# Single changes to a nanobody against a Roadblock/LAMTOR2 domain protein

The target is a Roadblock/LAMTOR2 domain-containing protein from Gammaproteobacteria.

Target sequence: MGSTAGSVNAAAAITSDGMIIASVLQDGVDADRFAAMSASLLALAEREINEIQRGRLRQLLIEGTEGAVLLVQAGSDAVLAVSAEPNALIGKVFLEARRAAGKLQECLADGE

Starting nanobody, numbered sequentially rather than by an antibody scheme: QVQLQESGGGLVQAGGSLRLSCTTSGFTSPLIAVSWFRQAPGEEREFVGRILVSIGRTRYADSVKGRFTISRDNAKNTFYLQMNSLKTEDTAVYYCAAVDFGYLEEYWGQGTQVTVSS

Here is the predicted structure of the unmutated complex.
């Protein structure tokens, strides 16, 4: 994302059912496949959190050897995905991603 | 510079139709959504409907569902609000708003007046 990209090298906004609504992804990444896979992972994670009685899913961190992907719920209708560099300060990425997800939720929830 | 401009407002008889336009310019990042809101004098601004730009998915307030439709043109710089079966309670200033992905900020137009007479 252009205005908030410190240690984040890619980002996407995704509907809860796996559709890309906006993205800034690296070349060679299939945005639709990424979105569909992210939605499937979040659905499974939601079931797991509910099964162990820890409330509702807030976020999911997927950490690989070359960086991480953080999926943050943006209300009930959307998810913000951010990709972080391997040397990123994960705590900072979490804070920035949660703030951005809150803004995304507000923008999409104006239907009151 | 980002700009949104509404047009197409006016006076219309109850039961009639009107189409509003929202022309967008100056955005340097993808749009997430374009929404329509309305505000009558002395009332709070009310959500009318939204389109998710990339996938075309729409959502409407219950008060206008079935009567109003949001669409976009092929040039993708203009969004429309088609208002059918208008009622006097639809009288308001109508605003379009857009959210871009780069800043996650909501940008607003100046508004266009719609007046529905009985």
């Amino acid at each position: 994302m252009g205005s908030t990209a410190g240690s984040v090298n890619a980002a996407a906004a995704i509907t809860s059912d796996g559709m890309i609504i906006a993205s800034v992804l690296q070349d060679g990444v299939d945005a639709d496949r990424f979105a569909a896979m992210s939605a499937s992972l979040l659905a499974l994670a939601e079931r797991e959190i509910n099964e162990i009685q820890r409330g509702r899913l807030r976020q999911l961190l997927i950490e690989g050897t070359e960086g991480a992907v953080l999926l943050v719920q943006a209300g009930s209708d959307a998810v913000l995905a951010v990709s972080a560099e391997p040397n990123a300060l994960i705590g900072k990425v979490f804070l920035e991603a949660r703030r951005a997800a809150g803004k995304l939720q507000e923008c999409l929830a104006d239907g009151e | 510079q980002v700009q949104l401009q509404e047009s197409g407002g006016g006076l219309v008889q109850a039961g009639g139709s009107l189409r509003l336009s929202c022309t967008t310019s100056g955005f340097t990042s993808p749009l997430i959504a374009v929404s329509w809101f309305r505000q009558a004098p002395g009332e709070e601004r009310e959500f009318v409907g939204r389109i998710l730009v990339s996938i075309g998915r729409t959502r409407y307030a219950d008060s206008v569902k079935g009567r109003f439709t949001i669409s976009r043109d092929n040039a993708k710089n203009t969004f429309y609000l088609q208002m059918n079966s208008l009622k006097t309670e639809d009288t308001a200033v109508y605003y379009c708003a857009a959210v871009d992905f780069g800043y996650l900020e909501e940008y607003w137009g100046q508004g266009t007046q719609v007046t529905v007479s009985s």

All structures here are computed, and each effect on binding reflects a prediction model's view of the interface, not a measurement.

Variant 1. R57→G, in the binder's CDR2, ranks lower than the starting design. The arginine forms a salt bridge with target D17, a loop residue, while glycine has no side chain and makes no lasting contact. Binder S54 also loses its hydrogen bond to the backbone of target I21, and binder L104 comes away from target L104. The charge pair may therefore help seat more than its own loop. The starting design remains the current lead.

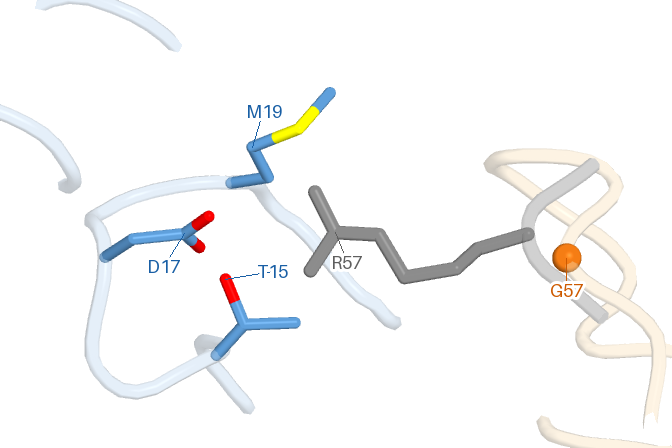
R57→G, with the old side chain in gray, the new residue in orange and target T15, D17 and M19 in blue. Throughout, dashed lines are the polar contacts of just the one model drawn; the text goes by what most predictions agree on, which may be fewer bonds.

Variant 2. With L104→Y in CDR3, the modelled interaction gets weaker. The binder's leucine lies against A100, K103 and L104 on a target helix. Tyrosine keeps target A100 and K103, and its backbone hydrogen-bonds to that lysine, but it gives up target L104. Elsewhere, binder L52 picks up target L108, binder Y103 leaves target S3, and binder E105 loses its salt bridge to target K103. The ring probably fits this helix less neatly than leucine does.

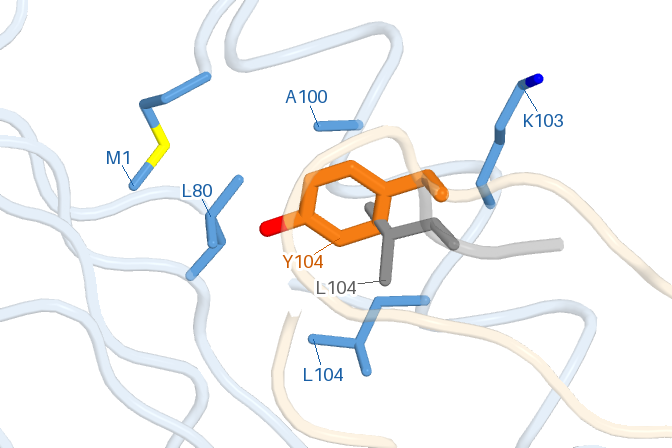
L104→Y in the binder, with target M1, L80, A100, K103 and L104.

Variant 3. E105→R reverses a charge in CDR3 and scores about level with the current lead. The salt bridge to target K103 disappears, arginine finds no stable partner, and binder Y103 no longer rests on target S3. Since the ranking hardly moves, this bridge seems to contribute little, as often happens when water competes for charged groups. The glutamate stays.

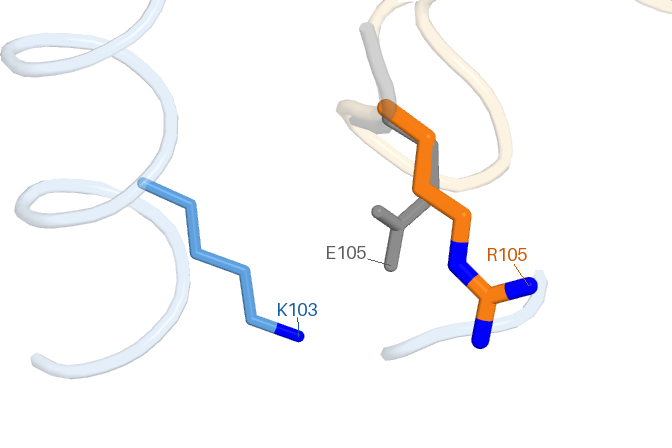
E105→R, shown with target K103.

Variant 4. Shortening a CDR2 side chain with L52→V gives a design that scores below the current lead. Leucine only grazes target T15 and L108, whereas valine settles against target I21. That looks like a gain, so the contacts do not explain the drop.

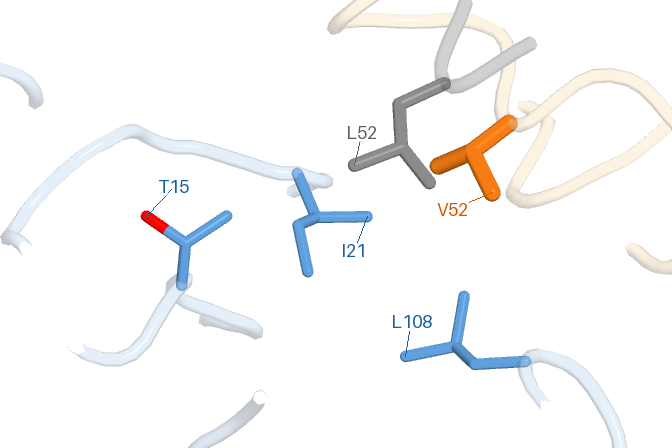
L52→V near target T15, I21 and L108.

Variant 5. A33→F, in CDR1, ranks far lower. The alanine just brushes target L108, and with phenylalanine the model cannot place the nanobody with confidence, so there are no new contacts to read. A plausible reason is that the space beside the target helix cannot take a large, rigid ring.

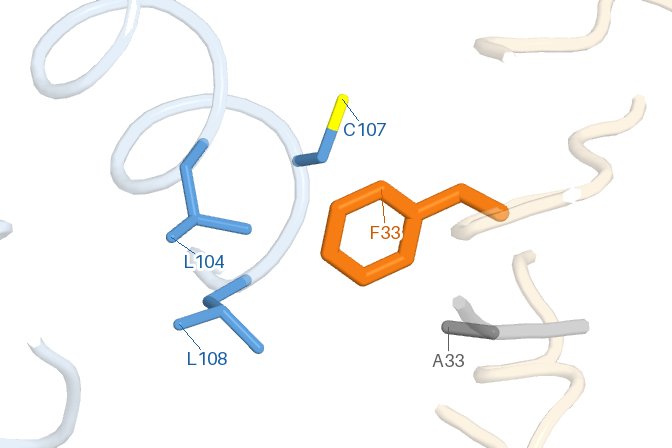
A33→F with target L104, C107 and L108.

Variant 6. The modelled interaction gets much weaker with R50→S in CDR2. Arginine reaches the end of the target helix, where it hydrogen-bonds to the backbone of C107 and L108 and leans on L108. The serine variant yields no reliable complex. Helix ends expose backbone groups that welcome polar partners, and serine is probably too short to serve this region.

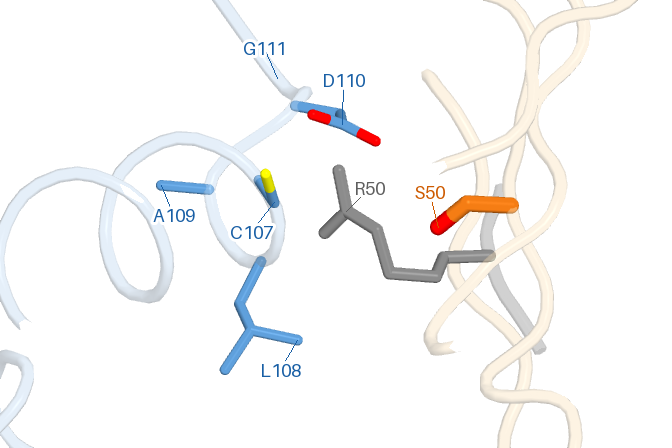
R50→S beside the target stretch from C107 to G111.

Variant 7. I55→W, also in CDR2, scores far below the current lead. Isoleucine makes a hydrophobic contact with M19 in a target loop. Tryptophan is hydrophobic too, yet it leaves the binding arrangement uncertain. Its much greater bulk is the likely problem, though no trustworthy structure is available to show a clash.

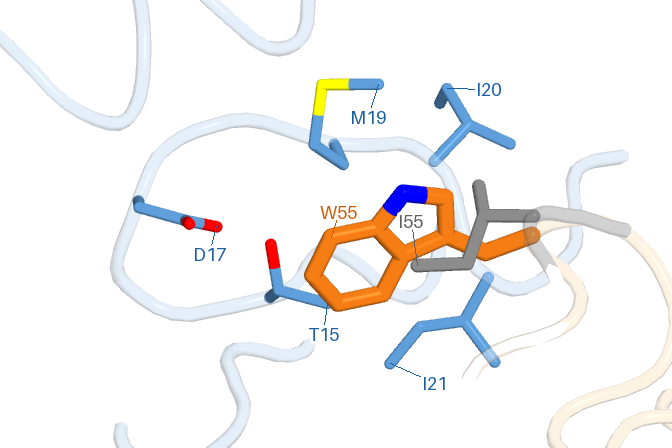
I55→W with target T15, D17, M19, I20 and I21.

Variant 8. R50→Q in CDR2 leaves the ranking essentially unchanged. Glutamine gives up arginine's hydrogen bonds to the target backbone and only skims target C107, L108 and D110. Other binder residues step in: S35 hydrogen-bonds to target D110, while R59 bonds to that residue's backbone and lies against target E112. These gains may offset the loss. The current lead keeps its arginine.

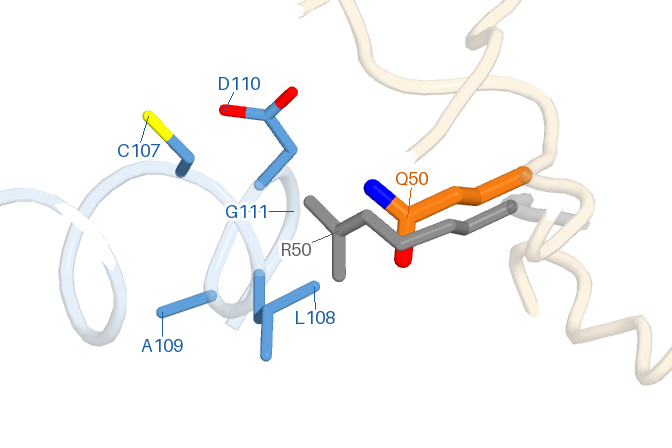
R50→Q and target residues C107 through G111.

Variant 9. At the same position, R50→L ranks lower. Leucine's side chain cannot hydrogen-bond, and only a light touch on target C107 remains of arginine's contacts. Binder L104 also parts from target L104. Taken with serine and glutamine, this suggests that position 50 needs both reach and a polar tip.

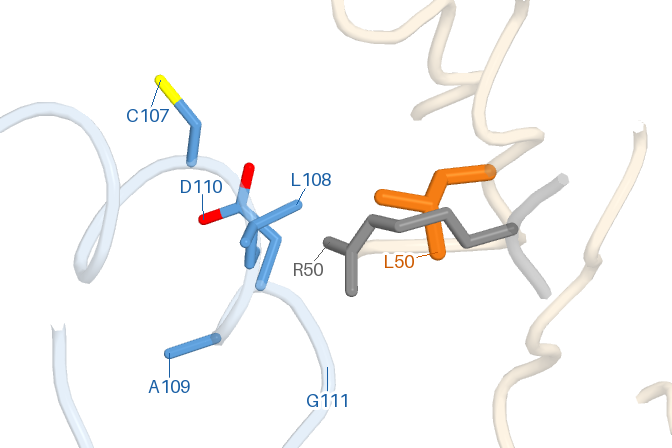
R50→L facing target C107, L108, A109, D110 and G111.

Variant 10. S54→N, in CDR2, scores above the current lead. Serine hydrogen-bonds to the backbone of target I20 and I21, where a loop runs into a strand. Asparagine keeps only the bond to I20, and binder R50 stops leaning on target L108. The longer amide might meet the backbone at a better angle, but the contacts alone do not account for the gain. This variant becomes the current lead.

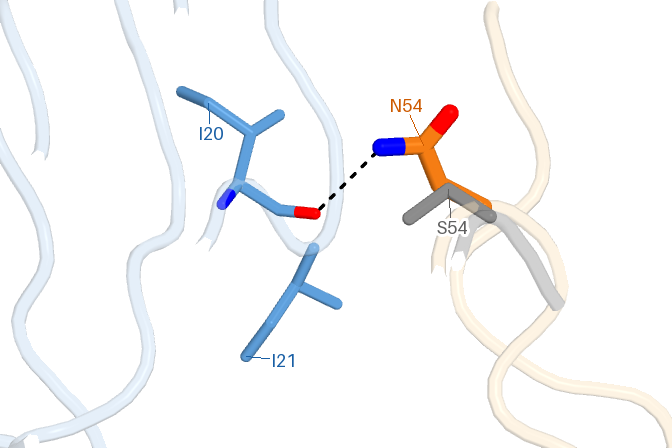
S54→N next to target I20 and I21.

Variant 11. With A33→L in CDR1, the modelled interaction gets stronger. Alanine has no consistent contact in the current lead, whereas leucine reaches C107 and L108 on the target helix. Binder I55 also gains target I20 and I21, and binder R59 hydrogen-bonds to the backbone of target L108. Leucine appears to fill a hydrophobic gap that the larger, stiffer phenylalanine cannot fit. The change is carried forward alongside N54.

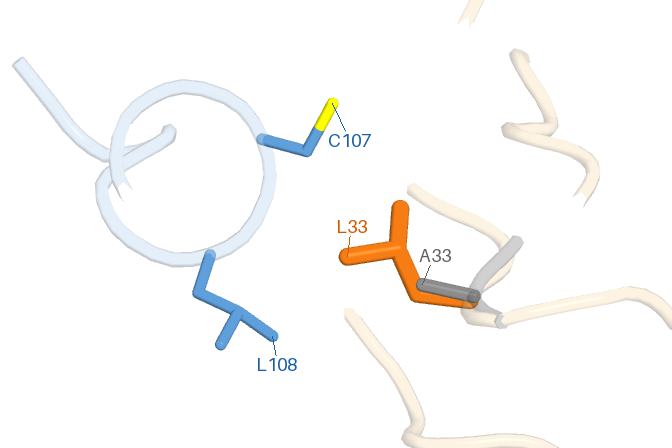
A33→L with target C107 and L108.

Variant 12. F101→Y adds a hydroxyl to a CDR3 ring, and the design ranks far lower. Phenylalanine nestles among target A11, A12, A13, A22, S23, V24 and L80, all on strands, and also meets target M1. With tyrosine, the prediction settles on no dependable placement. The pocket is largely nonpolar, so it probably offers the hydroxyl too little room or no suitable hydrogen-bond partner.

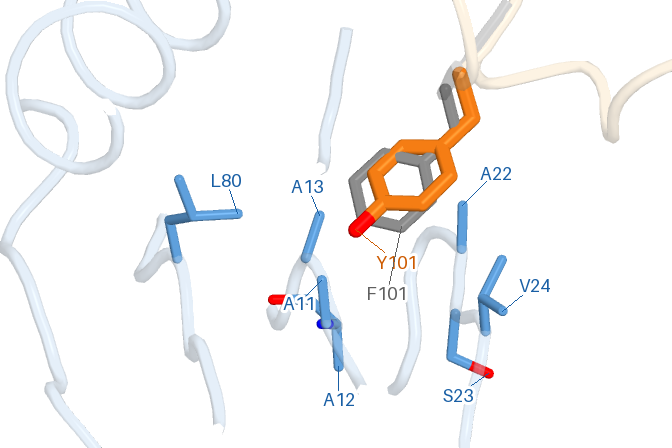
F101→Y among target A11, A12, A13, A22, S23, V24 and L80.

Variant 13. E106→D, in CDR3, makes no real difference to the ranking. Glutamate holds its negative charge close to target D110, which is also negative. The shorter aspartate has no persistent contact with the target. Drawing the charge back may ease some repulsion, but it adds no attraction, and the change is not kept.

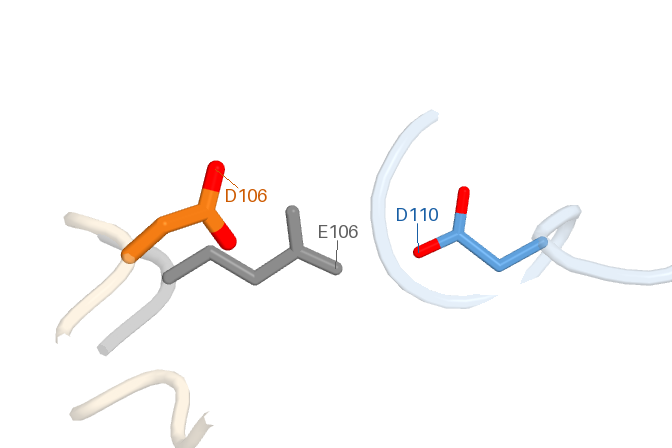
E106→D, shown with target D110.

Variant 14. E106→Y, at the same CDR3 position, ranks higher. In place of a like charge near target D110, tyrosine offers that residue a hydrogen bond, and binder R59 gains contact with target E112. Given the neutral result for aspartate, the benefit likely comes from replacing the acid with a real partner for D110. Y106 joins L33 and N54 in the current lead.

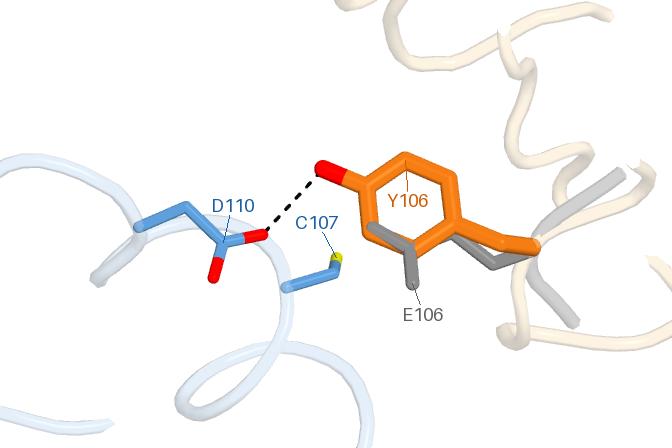
E106→Y near target C107 and D110.

Variant 15. E105→Q removes a CDR3 charge and scores on a par with the current lead. The salt bridge to target K103 goes, and glutamine forms nothing lasting in its place. This agrees with the arginine variant: neither neutralizing nor reversing the charge matters much to the prediction. The current lead is unchanged.

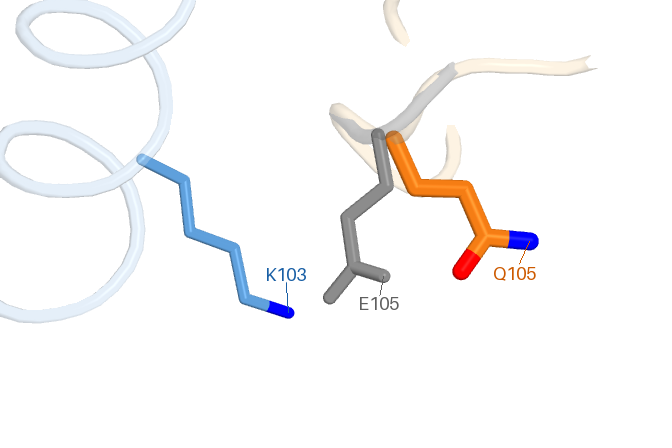
E105→Q alongside target K103.

Variant 16. The modelled interaction holds steady with V53→P in CDR2. Neither valine nor proline keeps up a contact with the target, although binder L33 rests more consistently on target L108 in this variant. The loop seems to tolerate proline's restricted backbone without profiting from it, and valine stays.

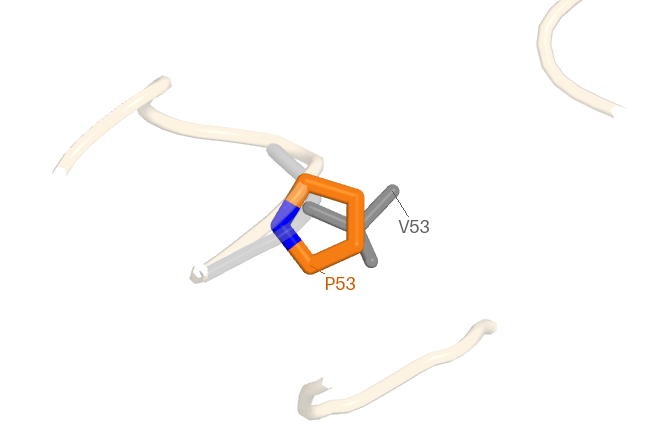
V53→P, with no target residue near enough to be drawn.

Variant 17. L104→E, in CDR3, scores below the current lead. Here the binder's leucine lies against target A100 and K103, and glutamate retains only K103. An acid beside a lysine might be expected to form a salt bridge, but none appears. Together with the tyrosine result, this points to a preference for a medium-sized aliphatic side chain against the helix.

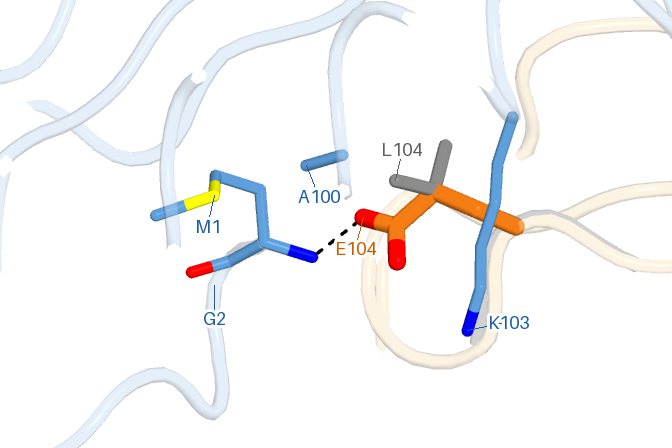
L104→E in the binder, with target M1, G2, A100 and K103.

Variant 18. Enlarging a CDR2 side chain with L52→F makes the modelled interaction weaker. Leucine hardly reaches target L108, while phenylalanine presses on both I21 and L108, and binder N54 also gains target I21. However, binder L33 loses target C107, binder I55 loses target I20, and binder R59 loses its hydrogen bond to the backbone of target L108. The ring may win its contacts at its neighbors' expense. Since valine also ranks lower, leucine's particular shape may matter here.

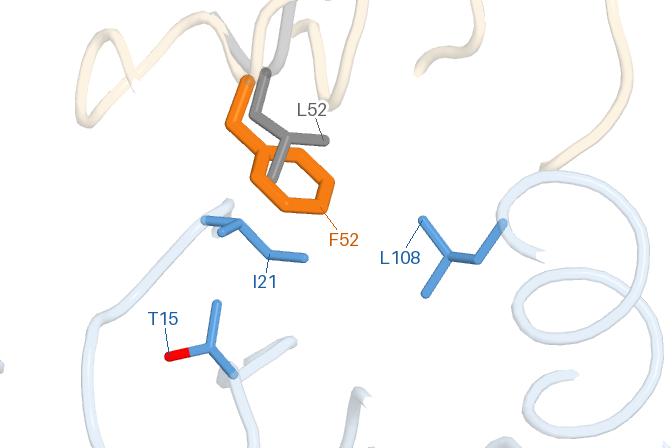
L52→F with target T15, I21 and L108.

Variant 19. L31→Y, in CDR1, ranks far below the current lead. Leucine sits at the edge of contact with target I21 and A22. Tyrosine lies on target A22 and S23 and hydrogen-bonds to the serine, and the surroundings shift. Binder L52 and F101 gain target I21, and F101 also meets target L104. Meanwhile binder P30, I32 and I55 lose target V24, I21 and I20, respectively. The disturbed hydrophobic packing probably costs more than the new contacts return.

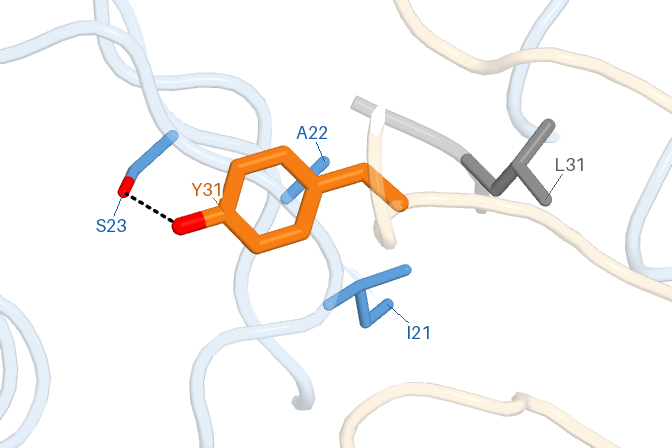
L31→Y beside target I21, A22 and S23.

The best design overall is variant 14, which carries A33→L, S54→N and E106→Y. It ranks far higher than the starting nanobody, and its interface is predicted with confidence.

Final sequence: QVQLQESGGGLVQAGGSLRLSCTTSGFTSPLILVSWFRQAPGEEREFVGRILVNIGRTRYADSVKGRFTISRDNAKNTFYLQMNSLKTEDTAVYYCAAVDFGYLEYYWGQGTQVTVSS

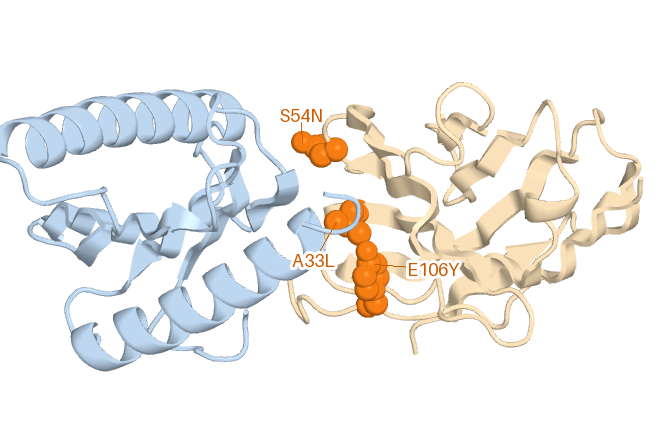
The whole final complex, with the target in pale blue, the binder in pale orange and the side chains that differ from the start as orange spheres.

Against this target, the predictions favor a closely fitted hydrophobic center. Binder F101 occupies the alanine-rich pocket on the target's strands, where a plain phenyl ring is strongly preferred to tyrosine. Along the target helix, binder L33 and V99 cover C107, and binder L104 covers A100 and K103, with leucine the best of the residues tried at positions 33 and 104. Binder I32 spans target I21 and L104, and binder I55 supplies a compact, branched side chain for target M19, I20 and I21.

Around that center, the predictions favor polar partners for the target's acidic loops and exposed backbone. These are arginine at binder position 57 for target D17, asparagine at 54 for the backbone of target I20, and tyrosine at 106 for target D110. Position 50 suits a long polar residue, either arginine or glutamine. Binder R59, never varied, bonds to the backbone near the end of the helix and pairs with target E112. Binder positions 53 and 105 tolerate the changes tried.

The predictions disfavor large aromatic replacements at binder positions 31, 33, 52, 55 and 104, and a hydroxyl on the ring at 101. They also count against serine or leucine at 50, valine at 52, glycine at 57 and glutamate at 104. A side chain that gains contacts of its own can still lower the ranking, so each change is best judged by what happens across the whole modelled interface.